Biochemist: What surface does this antibody Fv cover on its target, a DUF7882 domain-containing protein from Agromyces?

Structural biologist: An acidic loop, a helix bearing glutamates and small hydrophobic residues, and the tail beyond it. Every structure and effect here is predicted, with no binding measurements involved.

Biochemist: The target sequence is: MGTLHVGRITRIDLPDIVLAHVHAVVIAKLRIHEPVLVGWISPEGHRDEVLVHPTMPVVVNYDADDRIGLVRDWLERLMRSANGVGGLQLTPEAIEELAAIGGTRVDAGAPAPAS

The starting Fv is: VH: EVQLVQSGAEVKKPGASVKVSCKASGYDITRSIMYWVRQAPGQGLEWIGEIYARRGKINFNEKFKSRATLTVDTSTSTAYLELSSLRSEDTAVYYCAREGVDDYWGQGTLVTVSS VL: DIQMTQSPSSLSASVGDRVTITCKASQNVRFFLAWFQQKPGKAPKGLIRSISYLQSGVPSRFSGSGSGTDFTLTISSLQPEDFATYYCQQYRYTPITFGQGTKVEIK

Backbone model:
């Protein structure tokens, strides 16, 4: 798991492959001086959003997993979302779908439940 | 370019041990999961286990847990599978593979167990 | 352990045919479903990860779909190089498990 930092207070934990894609999309927006709305579901289940402005520091800390790679179709999908009125929405399903491409298991490789 | 090169074919007697090597090039062997799969003649694929050397994390198929050892030598960029107490049922081609956005596989190592 | 069951076990098809192979998991594996191709005497080759993501160099005639426990590999127009055995794999839970394989043969 890696972390996206926006400003001094906002921290969003993401699998490294997801973090790499989100970071690329955010940088693309900020380079053309456009703010980007980023939304996610907090660990407590709340819908959280942050408007990332070009004047805010954006820092990424990777878990140093060498499985990081950029997937063109996903960059395009996330850019379309970022350019839309709802902004870049990091749904649990989208995070897991992208993480599964890199082999990062959200369940951390635990044995199957007995049921 | 990622490349996995395995050691040569082996013939063993029942009760012996075998150690199959898998030399990795084109990436840092410690920063990806290396997994091992075997295939008995005319049969399907059977996962043996995996190692993530950076984290010291090893997971085994319970079927092999008591007889299998997975290691990585970082100085030579080589992964090893050692299987002890060999039986005729262990006759198979053994593969190493790197998990990631794209999979990479070794060429396979035939291990034959016969009296 | 999660059992992966493929259907059919084998099929015969002609070049140009649309081929569909199904894979059923004994439990929900979410997105952690992959497809592999294996030709005789060769190592398996990854085709698809995360249900539907084509790996690099895999022709666009291959596609994957499904969710949860029911998954499908489709070859839209079978080519001579596609005659092989295909395996599905779940990688949500350890042990990682494969389907029994589907052999696609020339008719």

Numbering is sequential along each chain. Binder residues carry VH or VL; the rest are the target's.

The first candidate is VL F32K/Y53M. VL Phe32 rests against Glu96 and Ala100, VL Tyr53 against Val71 and Ile101. Is it predicted to bind weaker or stronger than the start?

Structural biologist: Much weaker, the prediction suggests, with no reliable pose. Flat rings probably suit this surface better than flexible chains, but neither substitution can be blamed individually.

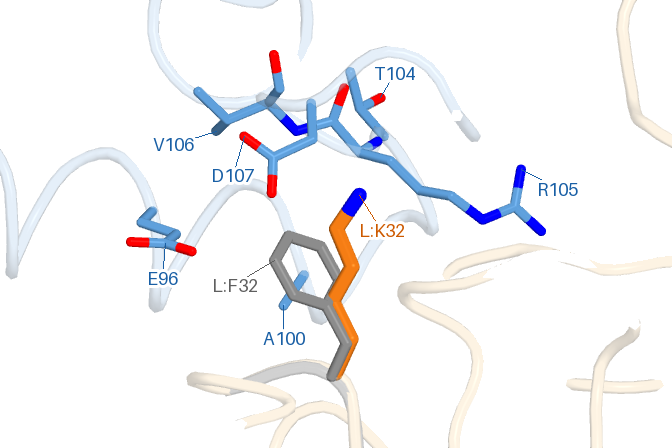
VL F32K overlaid near Glu96, Ala100 and Arg105, with the old side chain gray, the new orange and target residues blue. Each close-up shows one of several predicted models, with close polar atoms joined by dashes; some don't hold up in repeat predictions, and the text doesn't count them.

Biochemist: In VL Y93K, the tyrosine lies along Pro111, Ala112 and Pro113. Would you expect a looser hold?

Structural biologist: Yes, far looser in the prediction, and no convincing pose emerges. Prolines stack well against aromatic rings, which lysine presumably cannot imitate.

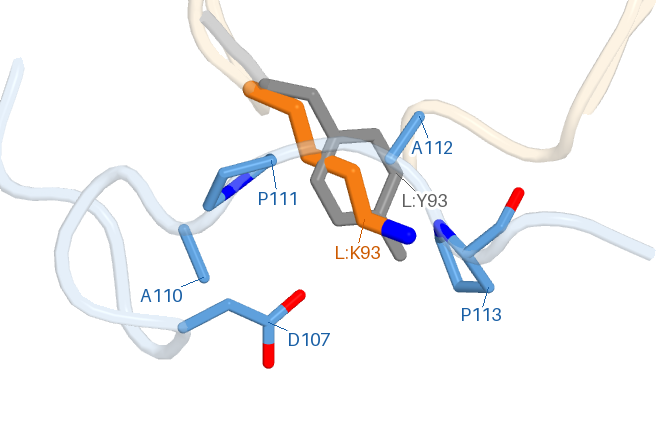
VL Y93K overlaid beside Pro111, Ala112 and Pro113.

Biochemist: Take VH K57Y with VL F31K. VH Lys57 has no steady contact; VL Phe31 covers Glu93, Glu96 and Glu97. Could the predicted hold tighten?

Structural biologist: No, the predicted hold is far looser, and the placement uncertain. Lysine complements the glutamates' charge, but the ring's packing may matter more. The VH substitution could also contribute.

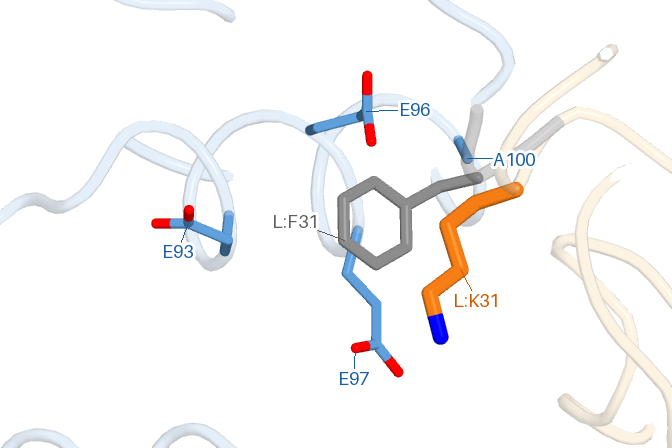
VL F31K facing Glu93, Glu96 and Glu97.

Biochemist: VL S52K replaces a serine with no lasting target contact. Is the predicted binding weaker or stronger?

Structural biologist: Stronger, by the prediction, and it becomes the baseline. The lysine only grazes Glu97, perhaps adding attraction without sacrificing packing. Elsewhere, VH Asp28's backbone hydrogen-bonds to Asp65 and VH Arg31 to the backbone of Tyr62 and Asp63, while VL Thr94 loses its bond to Gly109.

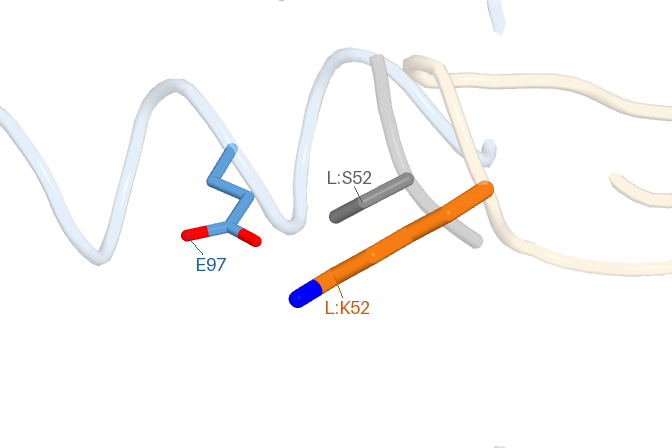
VL S52K near Glu97.

Biochemist: VL Thr94 now just brushes Arg105. Would you expect VL T94L to loosen the hold?

Structural biologist: No, the computed hold is about unchanged. Leucine also only brushes Arg105, so its bulk apparently finds little to bury. Threonine stays.

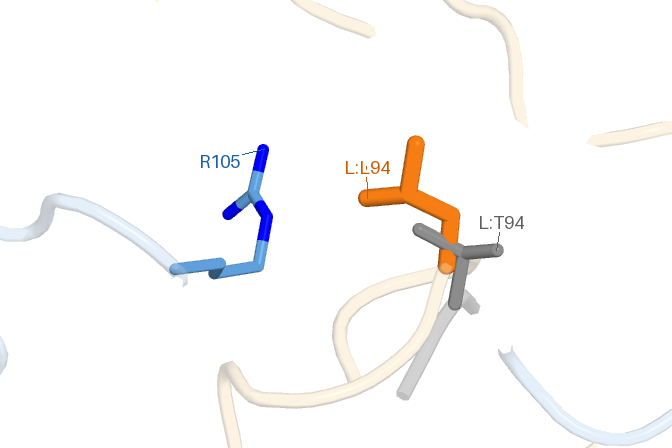
VL T94L near Arg105.

Biochemist: Could VL T94V, at that same position, tighten the modelled hold?

Structural biologist: No, the predicted hold stays similar, and the baseline stands. Valine meets Gly109 and bonds backbone to backbone with Ala110. Such a bond needs no particular side chain, and the position seems tolerant.

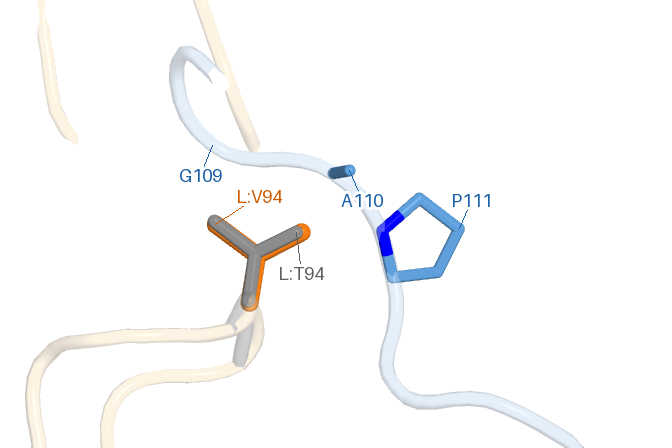
VL T94V beside Gly109 and Ala110, with the old binder overlaid.

Biochemist: In VL R49S, the framework arginine leans on Ile101 and hydrogen-bonds to its backbone. Is the computed binding weaker or stronger?

Structural biologist: Much weaker in the prediction, without a dependable pose. A helix end exposes carbonyls that favor positive charge, and serine probably lacks both the charge and the reach.

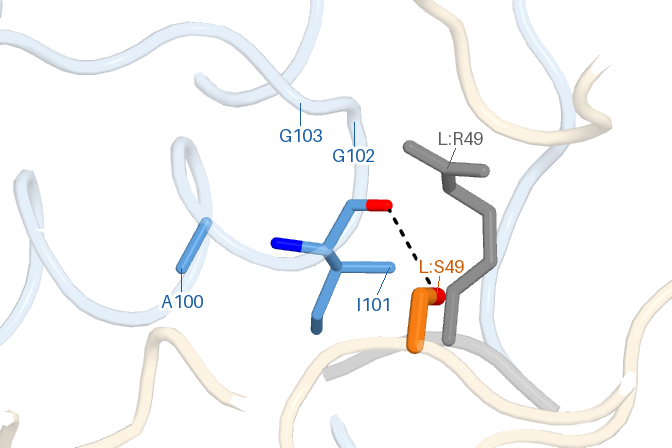
VL R49S near Ile101, Gly102 and Gly103.

Biochemist: VL Arg92 makes only glancing contact with Arg105. Would you expect VL R92H to loosen the hold?

Structural biologist: Yes, it is predicted to loosen greatly, leaving no credible pose. That faint contact doesn't explain it; the arginine may support its own loop or complement the target's acidity.

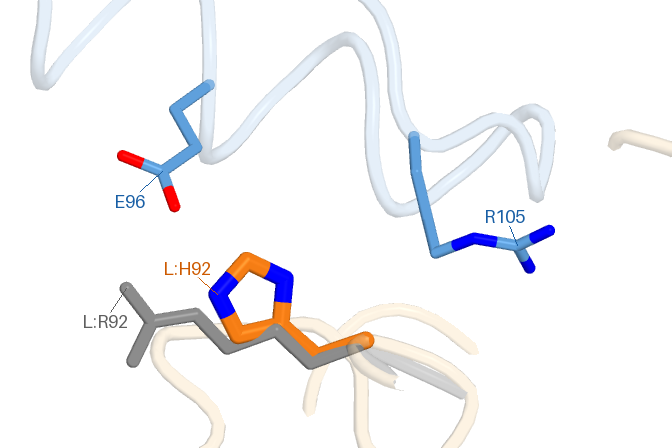
VL R92H overlaid near Glu96 and Arg105.

Biochemist: VH Val101 skims Ile17, Ile101 and Gly102. Could VH V101D tighten the predicted hold?

Structural biologist: No, the modelled hold stays similar, so valine remains. Aspartate contacts Ile68 and hydrogen-bonds to Gly69's backbone, while its own backbone bonds to Asp66. Placing negative charge beside an acidic loop may cancel those gains.

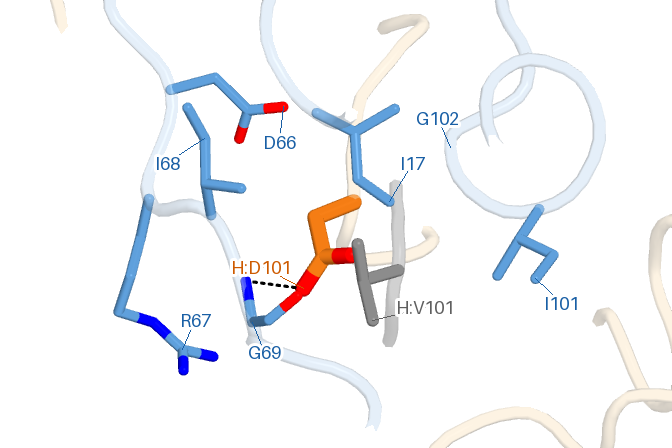
VH V101D near Asp66, Ile68 and Gly69.

Biochemist: VH Y52D replaces a tyrosine that hydrogen-bonds to Asp63. Would you expect weaker or stronger binding?

Structural biologist: Probably neither; candidate and baseline are predicted roughly equal, and the tyrosine stays. Aspartate makes no steady contact, but neighboring arginines may hold Asp63 well enough.

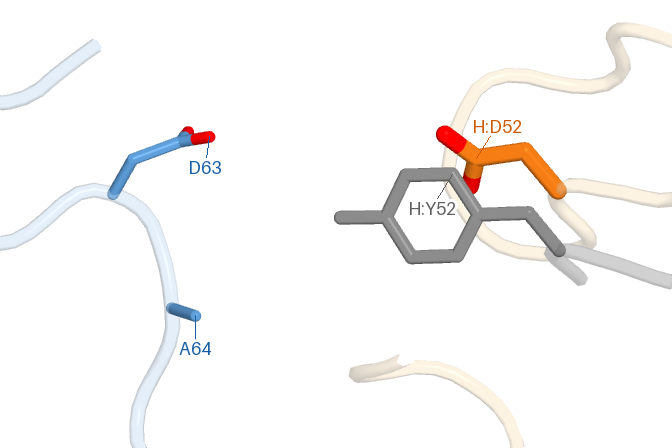
VH Y52D near Asp63 and Ala64.

Biochemist: Consider VH E50D/R54K. VH Glu50 forms a salt bridge with Arg105, and VH Arg54 with Asp63. Would you expect the hold to loosen?

Structural biologist: No, it is computed to be about unchanged, and the baseline stands. Both bridges survive, and the lysine also bonds to Asp63's backbone. Preserving the charges seems sufficient.

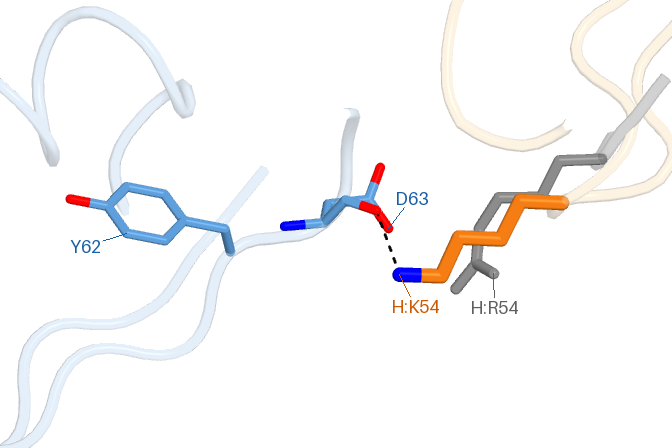
VH R54K beside Tyr62 and Asp63.

Biochemist: In VH I33K/V101Q, VH Ile33 has no steady contact, and VH Val101 skims Ile17, Ile101 and Gly102. Could the computed hold tighten?

Structural biologist: Yes, a tighter hold is predicted, making this the baseline. Glutamine settles against Ile17 and Gly69 and hydrogen-bonds to Gly69's backbone, without aspartate's charge. VH Tyr52 and VH Arg98 gain bonds to the acidic loop's backbone, though VL Arg49 loses its bond to Ile101. The lysine sits near the like-charged Arg105, so glutamine looks the likelier contributor, but neither is tested alone.

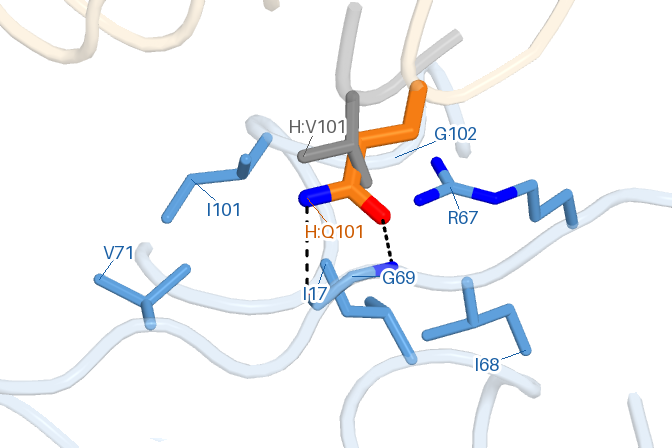
VH V101Q near Ile17, Ile68 and Gly69.

Biochemist: VH Q101K replaces that glutamine on Ile17 and Gly69. Is the modelled binding weaker or stronger?

Structural biologist: Weaker, according to the prediction, so glutamine stays. Lysine still touches Gly69 but loses the hydrogen bond and Ile17. This partly hydrophobic spot seems to prefer a neutral amide that can both pack and bond.

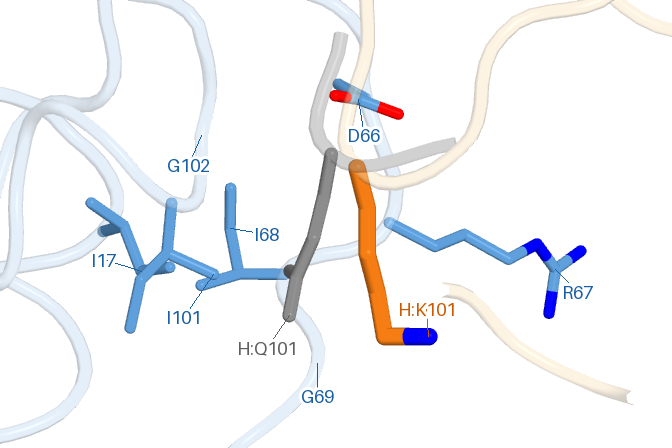
VH Q101K near Ile17 and Gly69.

Biochemist: VH Arg54 still pairs with Asp63. Would you expect VH R54Y to loosen the hold?

Structural biologist: No, the predicted hold is about the same, and the baseline remains. Tyrosine hardly reaches Asp63, so even the charge looks dispensable, perhaps because VH Arg55 also pairs with that aspartate.

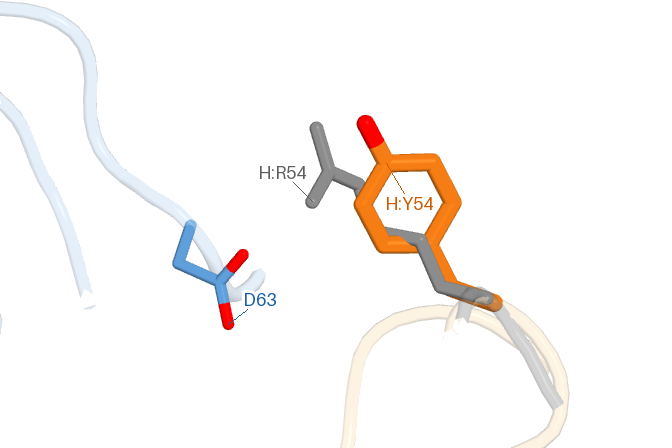
VH R54Y beside Asp63.

Biochemist: VL Arg49 now lies against Ile101 and Gly103. Could VL R49H tighten the modelled hold?

Structural biologist: No, a far looser hold is predicted, with no trustworthy pose. Like serine, histidine is shorter and mostly uncharged. The baseline already lacks the hydrogen bond to Ile101, so reach and charge are likelier explanations.

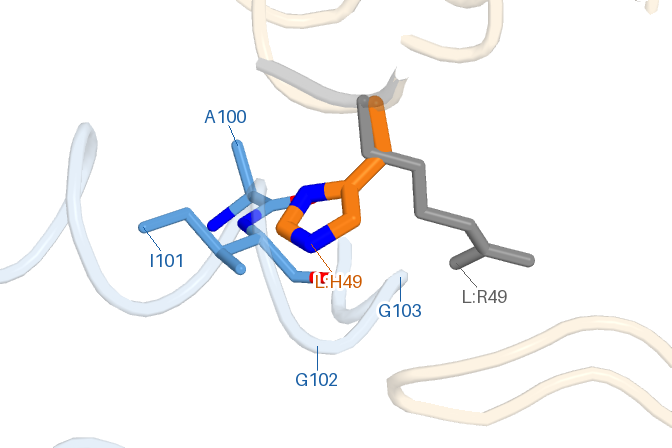
VL R49H overlaid near Ile101 and Gly103.

Biochemist: Take VH S32H with VL Y91F. VH Ser32 grazes Asp65; VL Tyr91 contacts Ala100 and Gly103 and bonds to Ala100's backbone. Is the predicted binding weaker or stronger?

Structural biologist: Probably neither; it comes out roughly equal to the baseline in the prediction, so neither substitution is kept. Histidine contacts Ala64 and Asp66 and bonds to Asp65. Phenylalanine keeps the packing but loses the hydrogen bond. Gains and losses may offset each other.

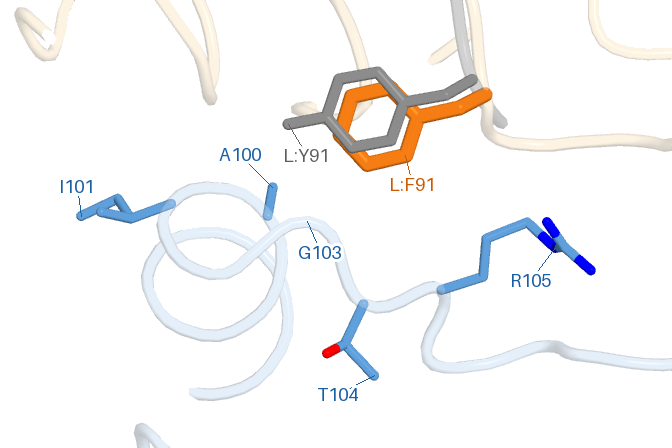
VL Y91F beside Ala100 and Gly103.

Biochemist: Which design is best overall?

Structural biologist: The one carrying VL S52K and VH I33K/V101Q, predicted to bind far better than the start, with a confidently modelled interface.

Its sequence is: VH: EVQLVQSGAEVKKPGASVKVSCKASGYDITRSKMYWVRQAPGQGLEWIGEIYARRGKINFNEKFKSRATLTVDTSTSTAYLELSSLRSEDTAVYYCAREGQDDYWGQGTLVTVSS VL: DIQMTQSPSSLSASVGDRVTITCKASQNVRFFLAWFQQKPGKAPKGLIRSIKYLQSGVPSRFSGSGSGTDFTLTISSLQPEDFATYYCQQYRYTPITFGQGTKVEIK

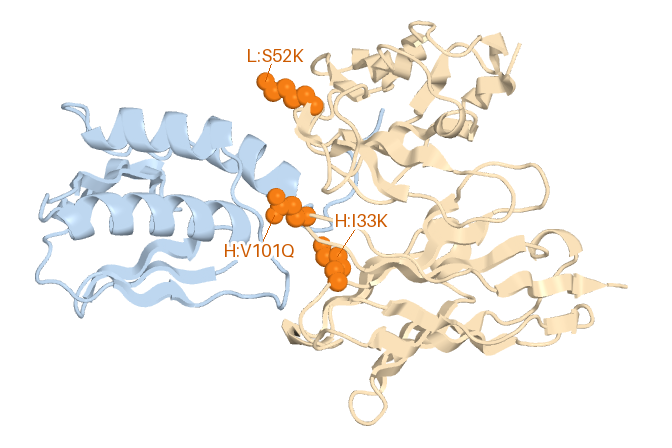
The final complex, with the target pale blue, the binder pale orange and changed side chains as orange spheres.

Biochemist: What does this target want from a binder?

Structural biologist: The predictions favor arginine at VL 49 by the helix end, arginine at VL 92, and an aromatic ring at VL 93 along the prolines. Rings at VL 31, 32 and 53 appear to carry the helix contact, though that evidence comes from paired substitutions. The predictions also favor lysine at VL 52 near Glu97, and glutamine at VH 101 against Ile17 and Gly69, in the company of VH Lys33.

An acid at VH 50 pairs with Arg105, and VH arginines engage the acidic loop, while VH 52, VH 54 and VL 94 tolerate the changes tried. The predictions argue against shortening those VL arginines, putting lysine at VH 101, or trading a packed ring for lysine, even beside glutamates.